# A nanobody against a nuclear transport factor 2 family protein

The target is a nuclear transport factor 2 family protein from Bacteroidota. Its site spans strands, loops and part of a helix, mixing aromatic and charged side chains.

Target sequence: MNMYKTESEKIQEVIELYFTGLYKGKKELLEEAFHQKMQLFGDINGEPYYREVGDFLDGVAKRESPESLGEDFRMKILSLEILGNIAVTKLHVPMFEFNYFDYLLLHKINGKWTVVSKSFIHFEN

Starting nanobody: QVQLQESGGGLVQAGGSLRLSCTTSGFTMDDRTLSWFRQAPGEEREFVGAILGGYGSTDYADSVKGRFTISRDNAKNTFYLQMNSLKTEDTAVYYCAAVDIGFGFGKNPRLYEYWGQGTQVTVSS

Structure prediction before any mutation:
Amino acid sequence: MNMYKTESEKIQEVIELYFTGLYKGKKELLEEAFHQKMQLFGDINGEPYYREVGDFLDGVAKRESPESLGEDFRMKILSLEILGNIAVTKLHVPMFEFNYFDYLLLHKINGKWTVVSKSFIHFEN
Amino acid sequence: QVQLQESGGGLVQAGGSLRLSCTTSGFTMDDRTLSWFRQAPGEEREFVGAILGGYGSTDYADSVKGRFTISRDNAKNTFYLQMNSLKTEDTAVYYCAAVDIGFGFGKNPRLYEYWGQGTQVTVSS
């Protein structure tokens, strides 16, 4: 049994919370992955998008989830770069009939990796 | 609490015009995709068109392009559907709806958080 996890494996566990939280619409899983000061920026058909984490989580709790809509889970990690206690990951997040792509920035704070920023864009299928 | 209320429906001859209004309260239109859907008897609710609350980009279903125009008036918390050159196939109950602008031009009605009660439009030959 391997008693130690690599930093990559630890970050992947945080990303799994993120994916599961989005797919099932579970804001508590997203709260576990996110820093409480996390901010979201995006580009939606050329329009700027901005939300603080609380507003985003409230939206997740109110909406139908990809799971409740009967969508297949197809979210995946495209790349992960780690530099000491910071990391960036590129994700493909197909949901709601769109192809969302996320850049997540993560920091290791008090021994725990947490998402501190999300920048995203979506494309129609 | 959030409310959307349609008005302006009625009976009109083919080739005529009608303007629907959707009065909103309880949210900021700038943060939303603001959409019109319609439903004819025995059919599913279908996307008519939308305006993005930020810069005001619009998109329309092919069946209404060039005939219908969506606009908004932030001072009145209202957005509109101007329907010109009406056809008998435009007969339906028209609904206004709103969703987080992060969905862009979301055309699946199940994505939408808030709905009006609907207003009947009947186009006679």

All structures and outcomes here are computed, and none has been confirmed by experiment. Numbering is sequential along each chain and follows no antibody scheme. Target residues are always marked as such; the rest belong to the nanobody, whose binding loops are CDR1, CDR2 and CDR3. Each step is compared with the parent sequence, the best design so far.

## CDR3 and CDR1 contacts

Q: G102 makes a backbone hydrogen bond to target Y100, while R110 forms a salt bridge with target E64 and touches target S68 and L69. What is the verdict on G to A at position 102 with R to N at position 110: tighter, looser or the same?

A: Looser, by prediction. A102 keeps the bond and meets target Y49, but N110 retains only target L69. The lost salt bridge is a plausible cause, though either change could be responsible.

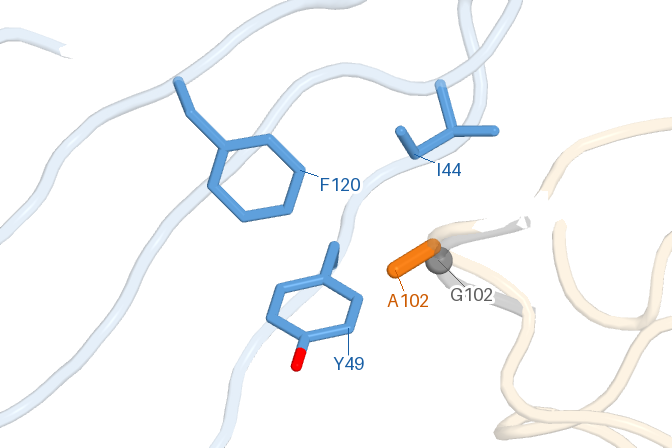
G to A at position 102 near target I44, Y49 and F120, with the old side chain gray, the new one orange and target residues blue. Throughout, dashed lines are the polar contacts of just the one model drawn; only those that persist from model to model count as bonds in the text.

Q: D31 lies against target R51 and bonds to it through the backbone. Does D to Q at position 31 improve binding?

A: No, predicted binding is neither better nor worse. Glutamine keeps those contacts and adds a hydrogen bond to target R51, so either polar side chain seems to serve.

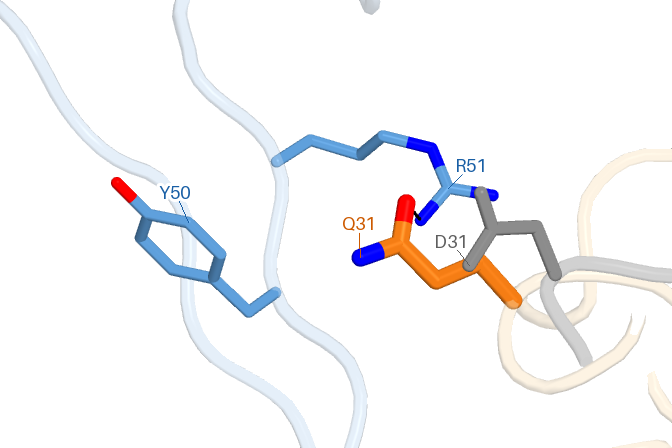
D to Q at position 31, beside target Y50 and R51.

## CDR2 along the target strand

Q: L52 rests on target N45 and E47. Assume L to I at position 52 is introduced. Is binding predicted to drop?

A: No, it is predicted to stay level. Isoleucine only grazes target E47, which suggests that close packing here is dispensable.

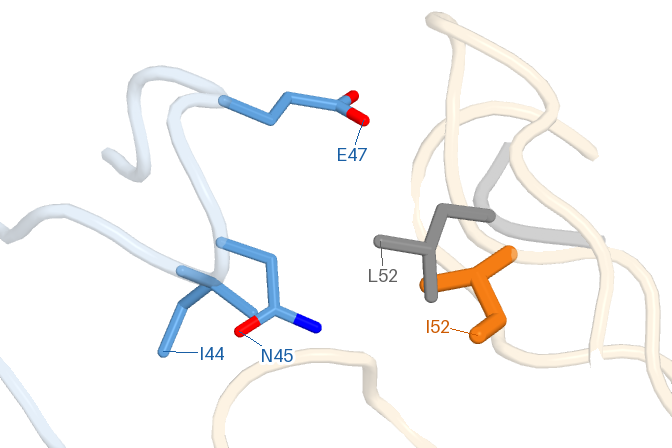
L to I at position 52, with target I44, N45 and E47.

Q: Y55 contacts target E47 and P48, with a backbone bond to the former. Is Y to F at position 55 going to make binding worse?

A: No, the variant is expected to bind about equally. Phenylalanine makes the same contacts, so the hydroxyl apparently adds little.

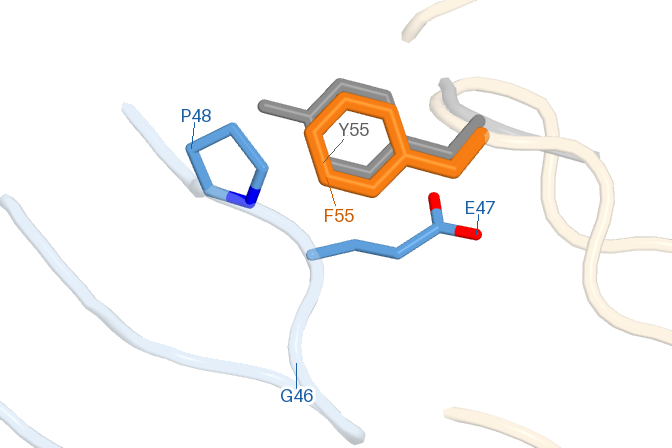
Y to F at position 55, alongside target G46, E47 and P48.

## Around target Y49 and R51

Q: D100 forms a salt bridge with target R51. Should D to Q at position 100 be avoided?

A: Yes, predicted binding drops. The variant cannot be placed reliably on the target, so its contacts are unknown. Losing the charge that pairs with arginine is a likely reason.

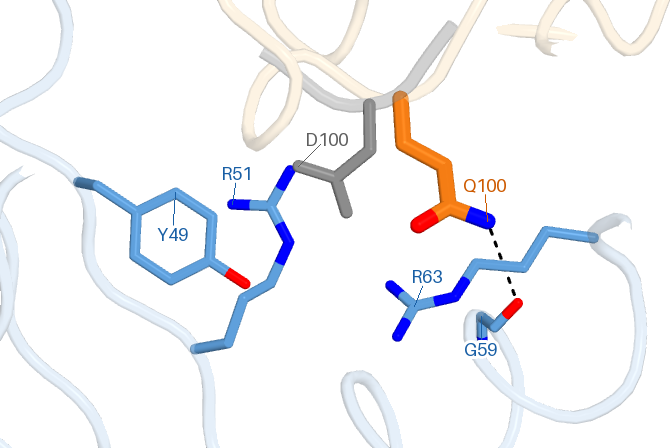
D to Q at position 100, with target Y49, R51, G59 and R63.

Q: D100 pairs with target R51, and N108 just brushes target E97. Is binding tighter, looser or the same after D to P at position 100 and N to R at position 108?

A: Far looser in the prediction, again without a trustworthy bound structure. Proline removes the charge and may distort the loop, but the arginine's share cannot be separated.

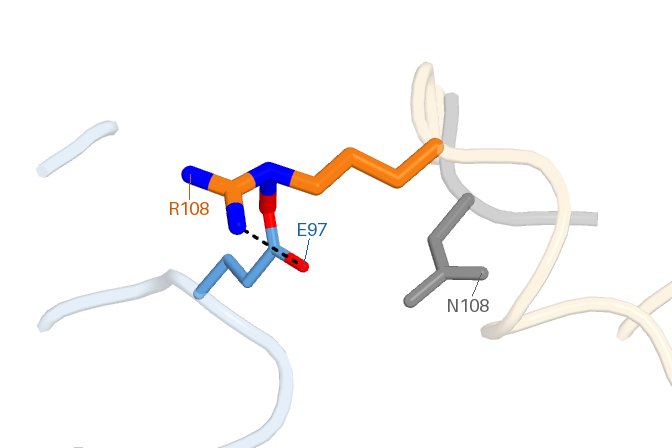
N to R at position 108, near target E97.

Q: Y55 sits against target E47 and P48, and I101 against target Y49. Do Y to R at position 55 and I to L at position 101 represent an improvement?

A: Yes, a predicted improvement, and this becomes the parent sequence. R55 stays on target E47 and L101 on target Y49, to which D100 now hydrogen-bonds. That bond also appears in neutral steps, so the contacts leave the gain unexplained.

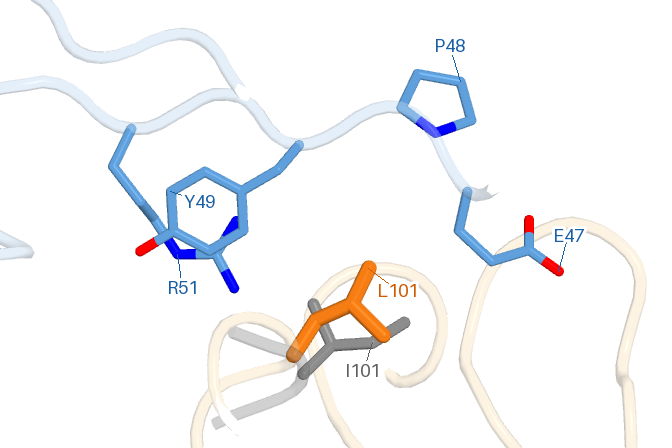
I to L at position 101, among target E47, P48, Y49 and R51.

Q: R32 is near the similarly charged target R51, and F103 leans on target R63 and F96. Assume R to G at position 32 and F to Y at position 103. Is binding predicted to drop?

A: No, it is predicted to hold steady, and neither change is kept. G32 has no lasting contact, while Y103 keeps the packing and hydrogen-bonds to target R63. Favorable-looking chemistry need not bring a net gain.

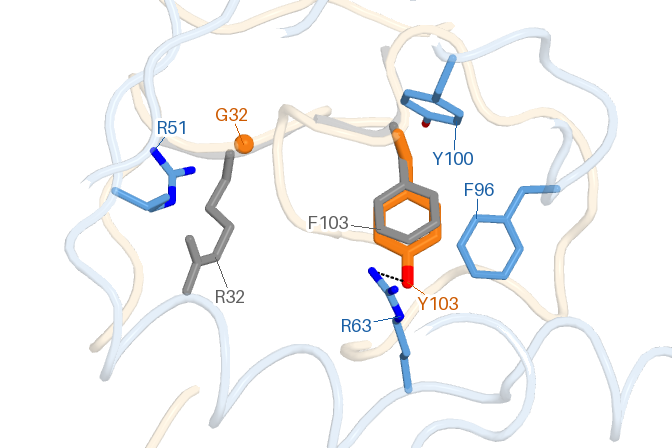
F to Y at position 103 and R to G at position 32, with target R51, R63, F96 and Y100.

## Target E47 and the surface under CDR3

Q: G53 and G54 hardly reach target E47. Are G to S at position 53 and G to H at position 54 going to weaken binding?

A: No, modelled binding is about equal, and the parent sequence stands. S53 hydrogen-bonds to target E47, while H54 remains peripheral. The bond may merely replace one with water.

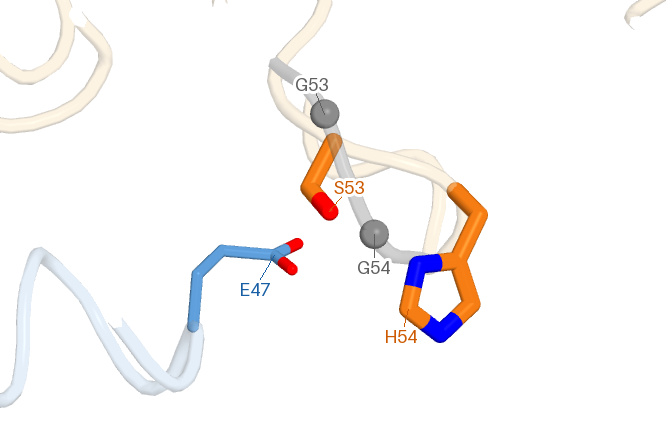
G to H at position 54 and G to S at position 53, beside target E47.

Q: R110 engages target E64, S68 and L69, and Y114 hydrogen-bonds to target K62. Should R to I at position 110 with Y to F at position 114 be avoided?

A: Yes, computed binding falls. I110 touches only target L69, and F114 makes no stable contact. Both changes remove polar interactions, so either may account for the loss.

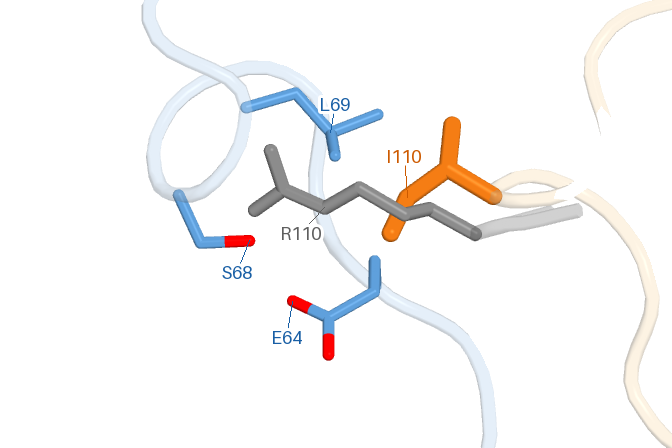
R to I at position 110, facing target E64, S68 and L69.

Q: F103 lies on target R63 and F96, while R110 pairs with target E64. What is the verdict on F to K at position 103 with R to Y at position 110: tighter, looser or the same?

A: Predicted to be looser. K103 still meets target F96 but brings positive charge near target R63, and Y110 only skims target E64 and L69. Repulsion and the missing salt bridge could both contribute.

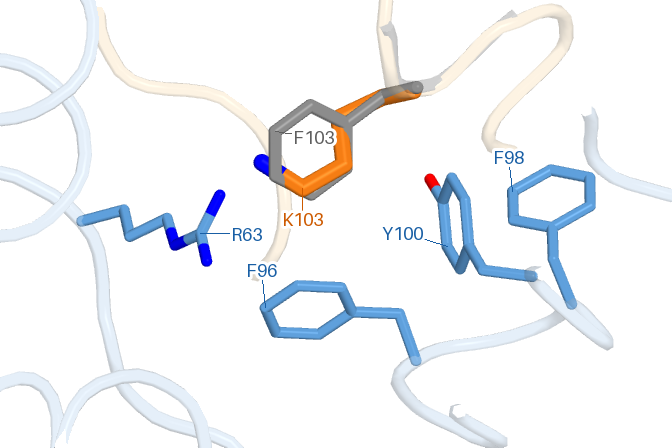
F to K at position 103, among target R63, F96, F98 and Y100.

Q: S57 lightly touches target E47, as G106 does target F98. Do S to D at position 57 and G to Y at position 106 improve binding?

A: No, they bring a large predicted regression. Neither new residue holds a contact, L101 leaves target Y49, and F103 leaves target F96. Aspartate may repel target E47, or tyrosine may be too bulky.

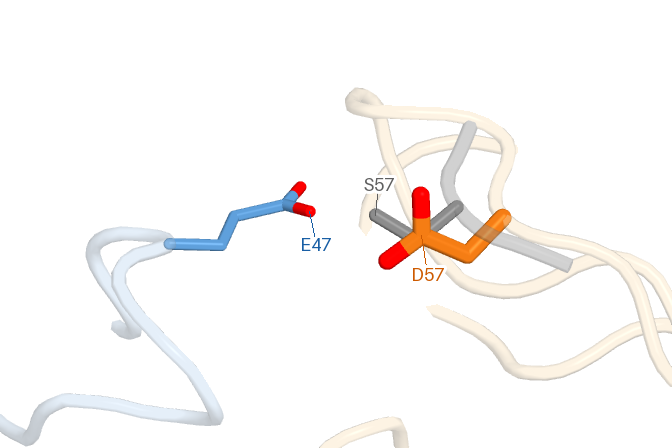
S to D at position 57, near target E47.

Q: G54 makes only glancing contact with target E47. Assume G to P at position 54 is introduced. Is binding predicted to drop?

A: No, it is predicted to rise, and proline joins the parent sequence. Its ring settles against target E47 and P48, and S57 also gains packing with target E47. Proline probably adds contact surface while steadying the loop.

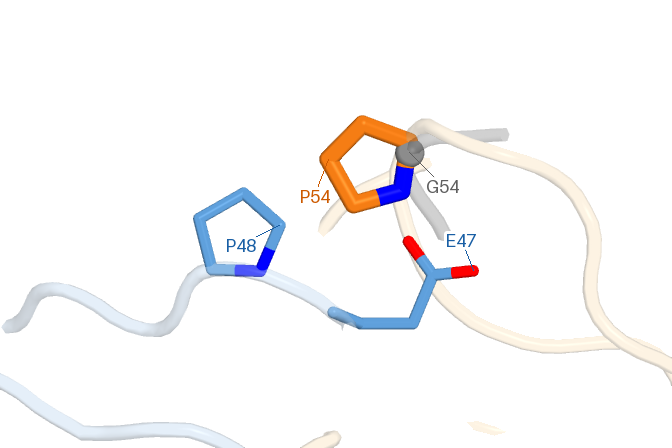
G to P at position 54, with target E47 and P48.

Q: L52 rests against target E47, and G102 has its backbone bond to target Y100. Will L to H at position 52 with G to R at position 102 bind worse?

A: Yes, predicted binding is worse. Those contacts survive and R102 reaches target Y49 and F56, but D31 loses a salt bridge to target R51 and P54 slips off target E47. Accommodating arginine may displace other loops, though histidine could contribute.

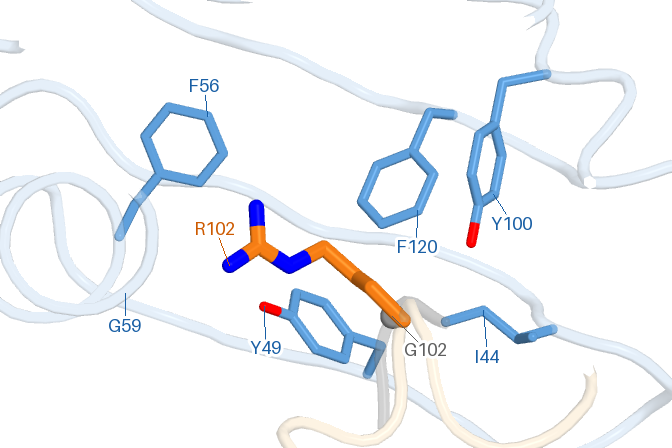
G to R at position 102, with target residues including Y49, F56 and Y100.

Q: L52 contacts target E47, and L111 contacts target F96. Should L to R at position 52 with L to V at position 111 be avoided?

A: Yes, binding is expected to drop. R52 scarcely meets target E47, and both V111 and F103 lose target F96. Valine may be too short for this aromatic patch, although its effect is not isolated.

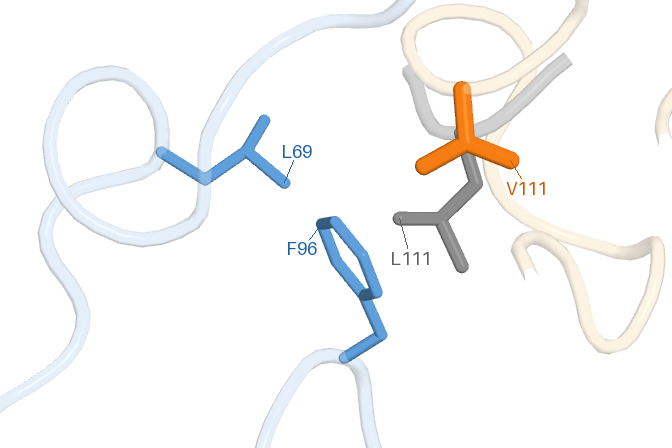
L to V at position 111, near target L69 and F96.

Q: S57 now hydrogen-bonds to target E47 and lies against it, while G106 grazes target F98. Is binding tighter, looser or the same with S to T at position 57 and G to T at position 106?

A: Tighter, as modelled, and both changes enter the parent sequence. T57 preserves serine's contacts, and T106 nestles against target F98. That added packing may explain the gain, but the credit belongs to the pair.

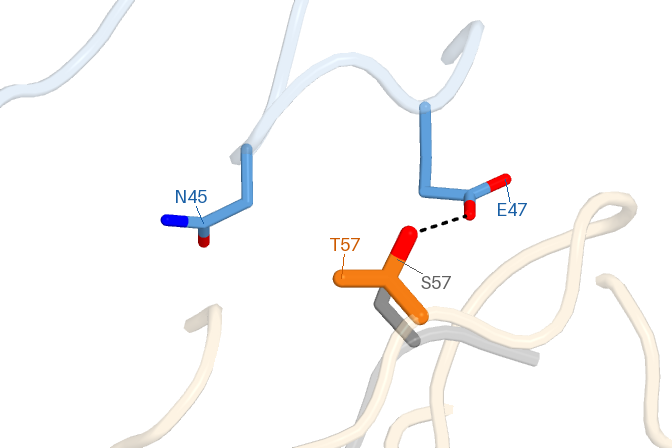
S to T at position 57, beside target N45 and E47.

Q: F105 lies against target N45. Does F to W at position 105 represent an improvement?

A: No, a predicted regression. Tryptophan adds a hydrogen bond to target N45, yet T57 loses its packing with target E47. The larger ring may nudge CDR2 aside.

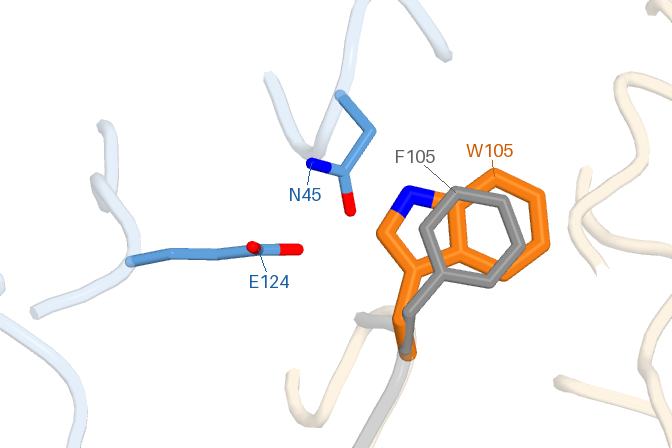
F to W at position 105, with target N45 and E124.

## The whole interface

The best design carries P54, R55, T57, L101 and T106. Its predicted binding is far better than the starting nanobody's, with moderate confidence in the modelled interface.

Final sequence: QVQLQESGGGLVQAGGSLRLSCTTSGFTMDDRTLSWFRQAPGEEREFVGAILGPRGTTDYADSVKGRFTISRDNAKNTFYLQMNSLKTEDTAVYYCAAVDLGFGFTKNPRLYEYWGQGTQVTVSS

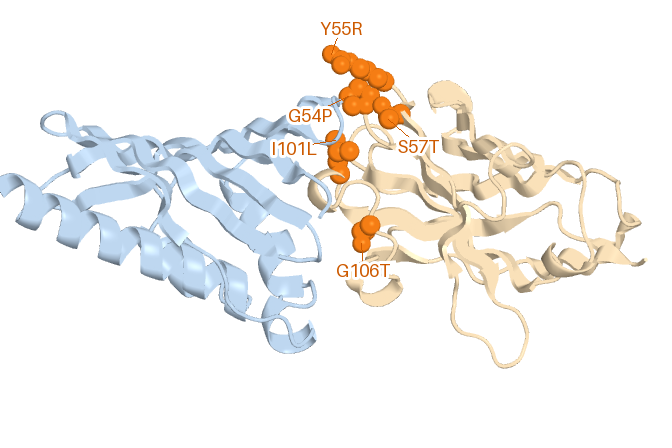
The final complex, with the target pale blue, the nanobody pale orange and side chains that differ from the start as orange spheres.

Along target E47 and P48, the predictions favor a CDR2 that bonds through its backbone, with proline at 54 and a small hydroxyl-bearing residue at 57. Position 55 accepts an aromatic ring or arginine.

In CDR3, they favor aspartate at 100 for target R51 and arginine at 110 for target E64. Between these charge pairs, they favor an aliphatic residue at 101 for target Y49, an aromatic ring at 103 and leucine at 111 for target F96, phenylalanine at 105 for target N45, and threonine at 106 for target F98. Many of these preferences, including that for R110, rest on paired changes.

The predictions argue against removing the charge at 100 or placing tryptophan at 105. More tentatively, they disfavor an acid at 57, lysine at 103, a bulky ring at 106, and replacing G102 or R110.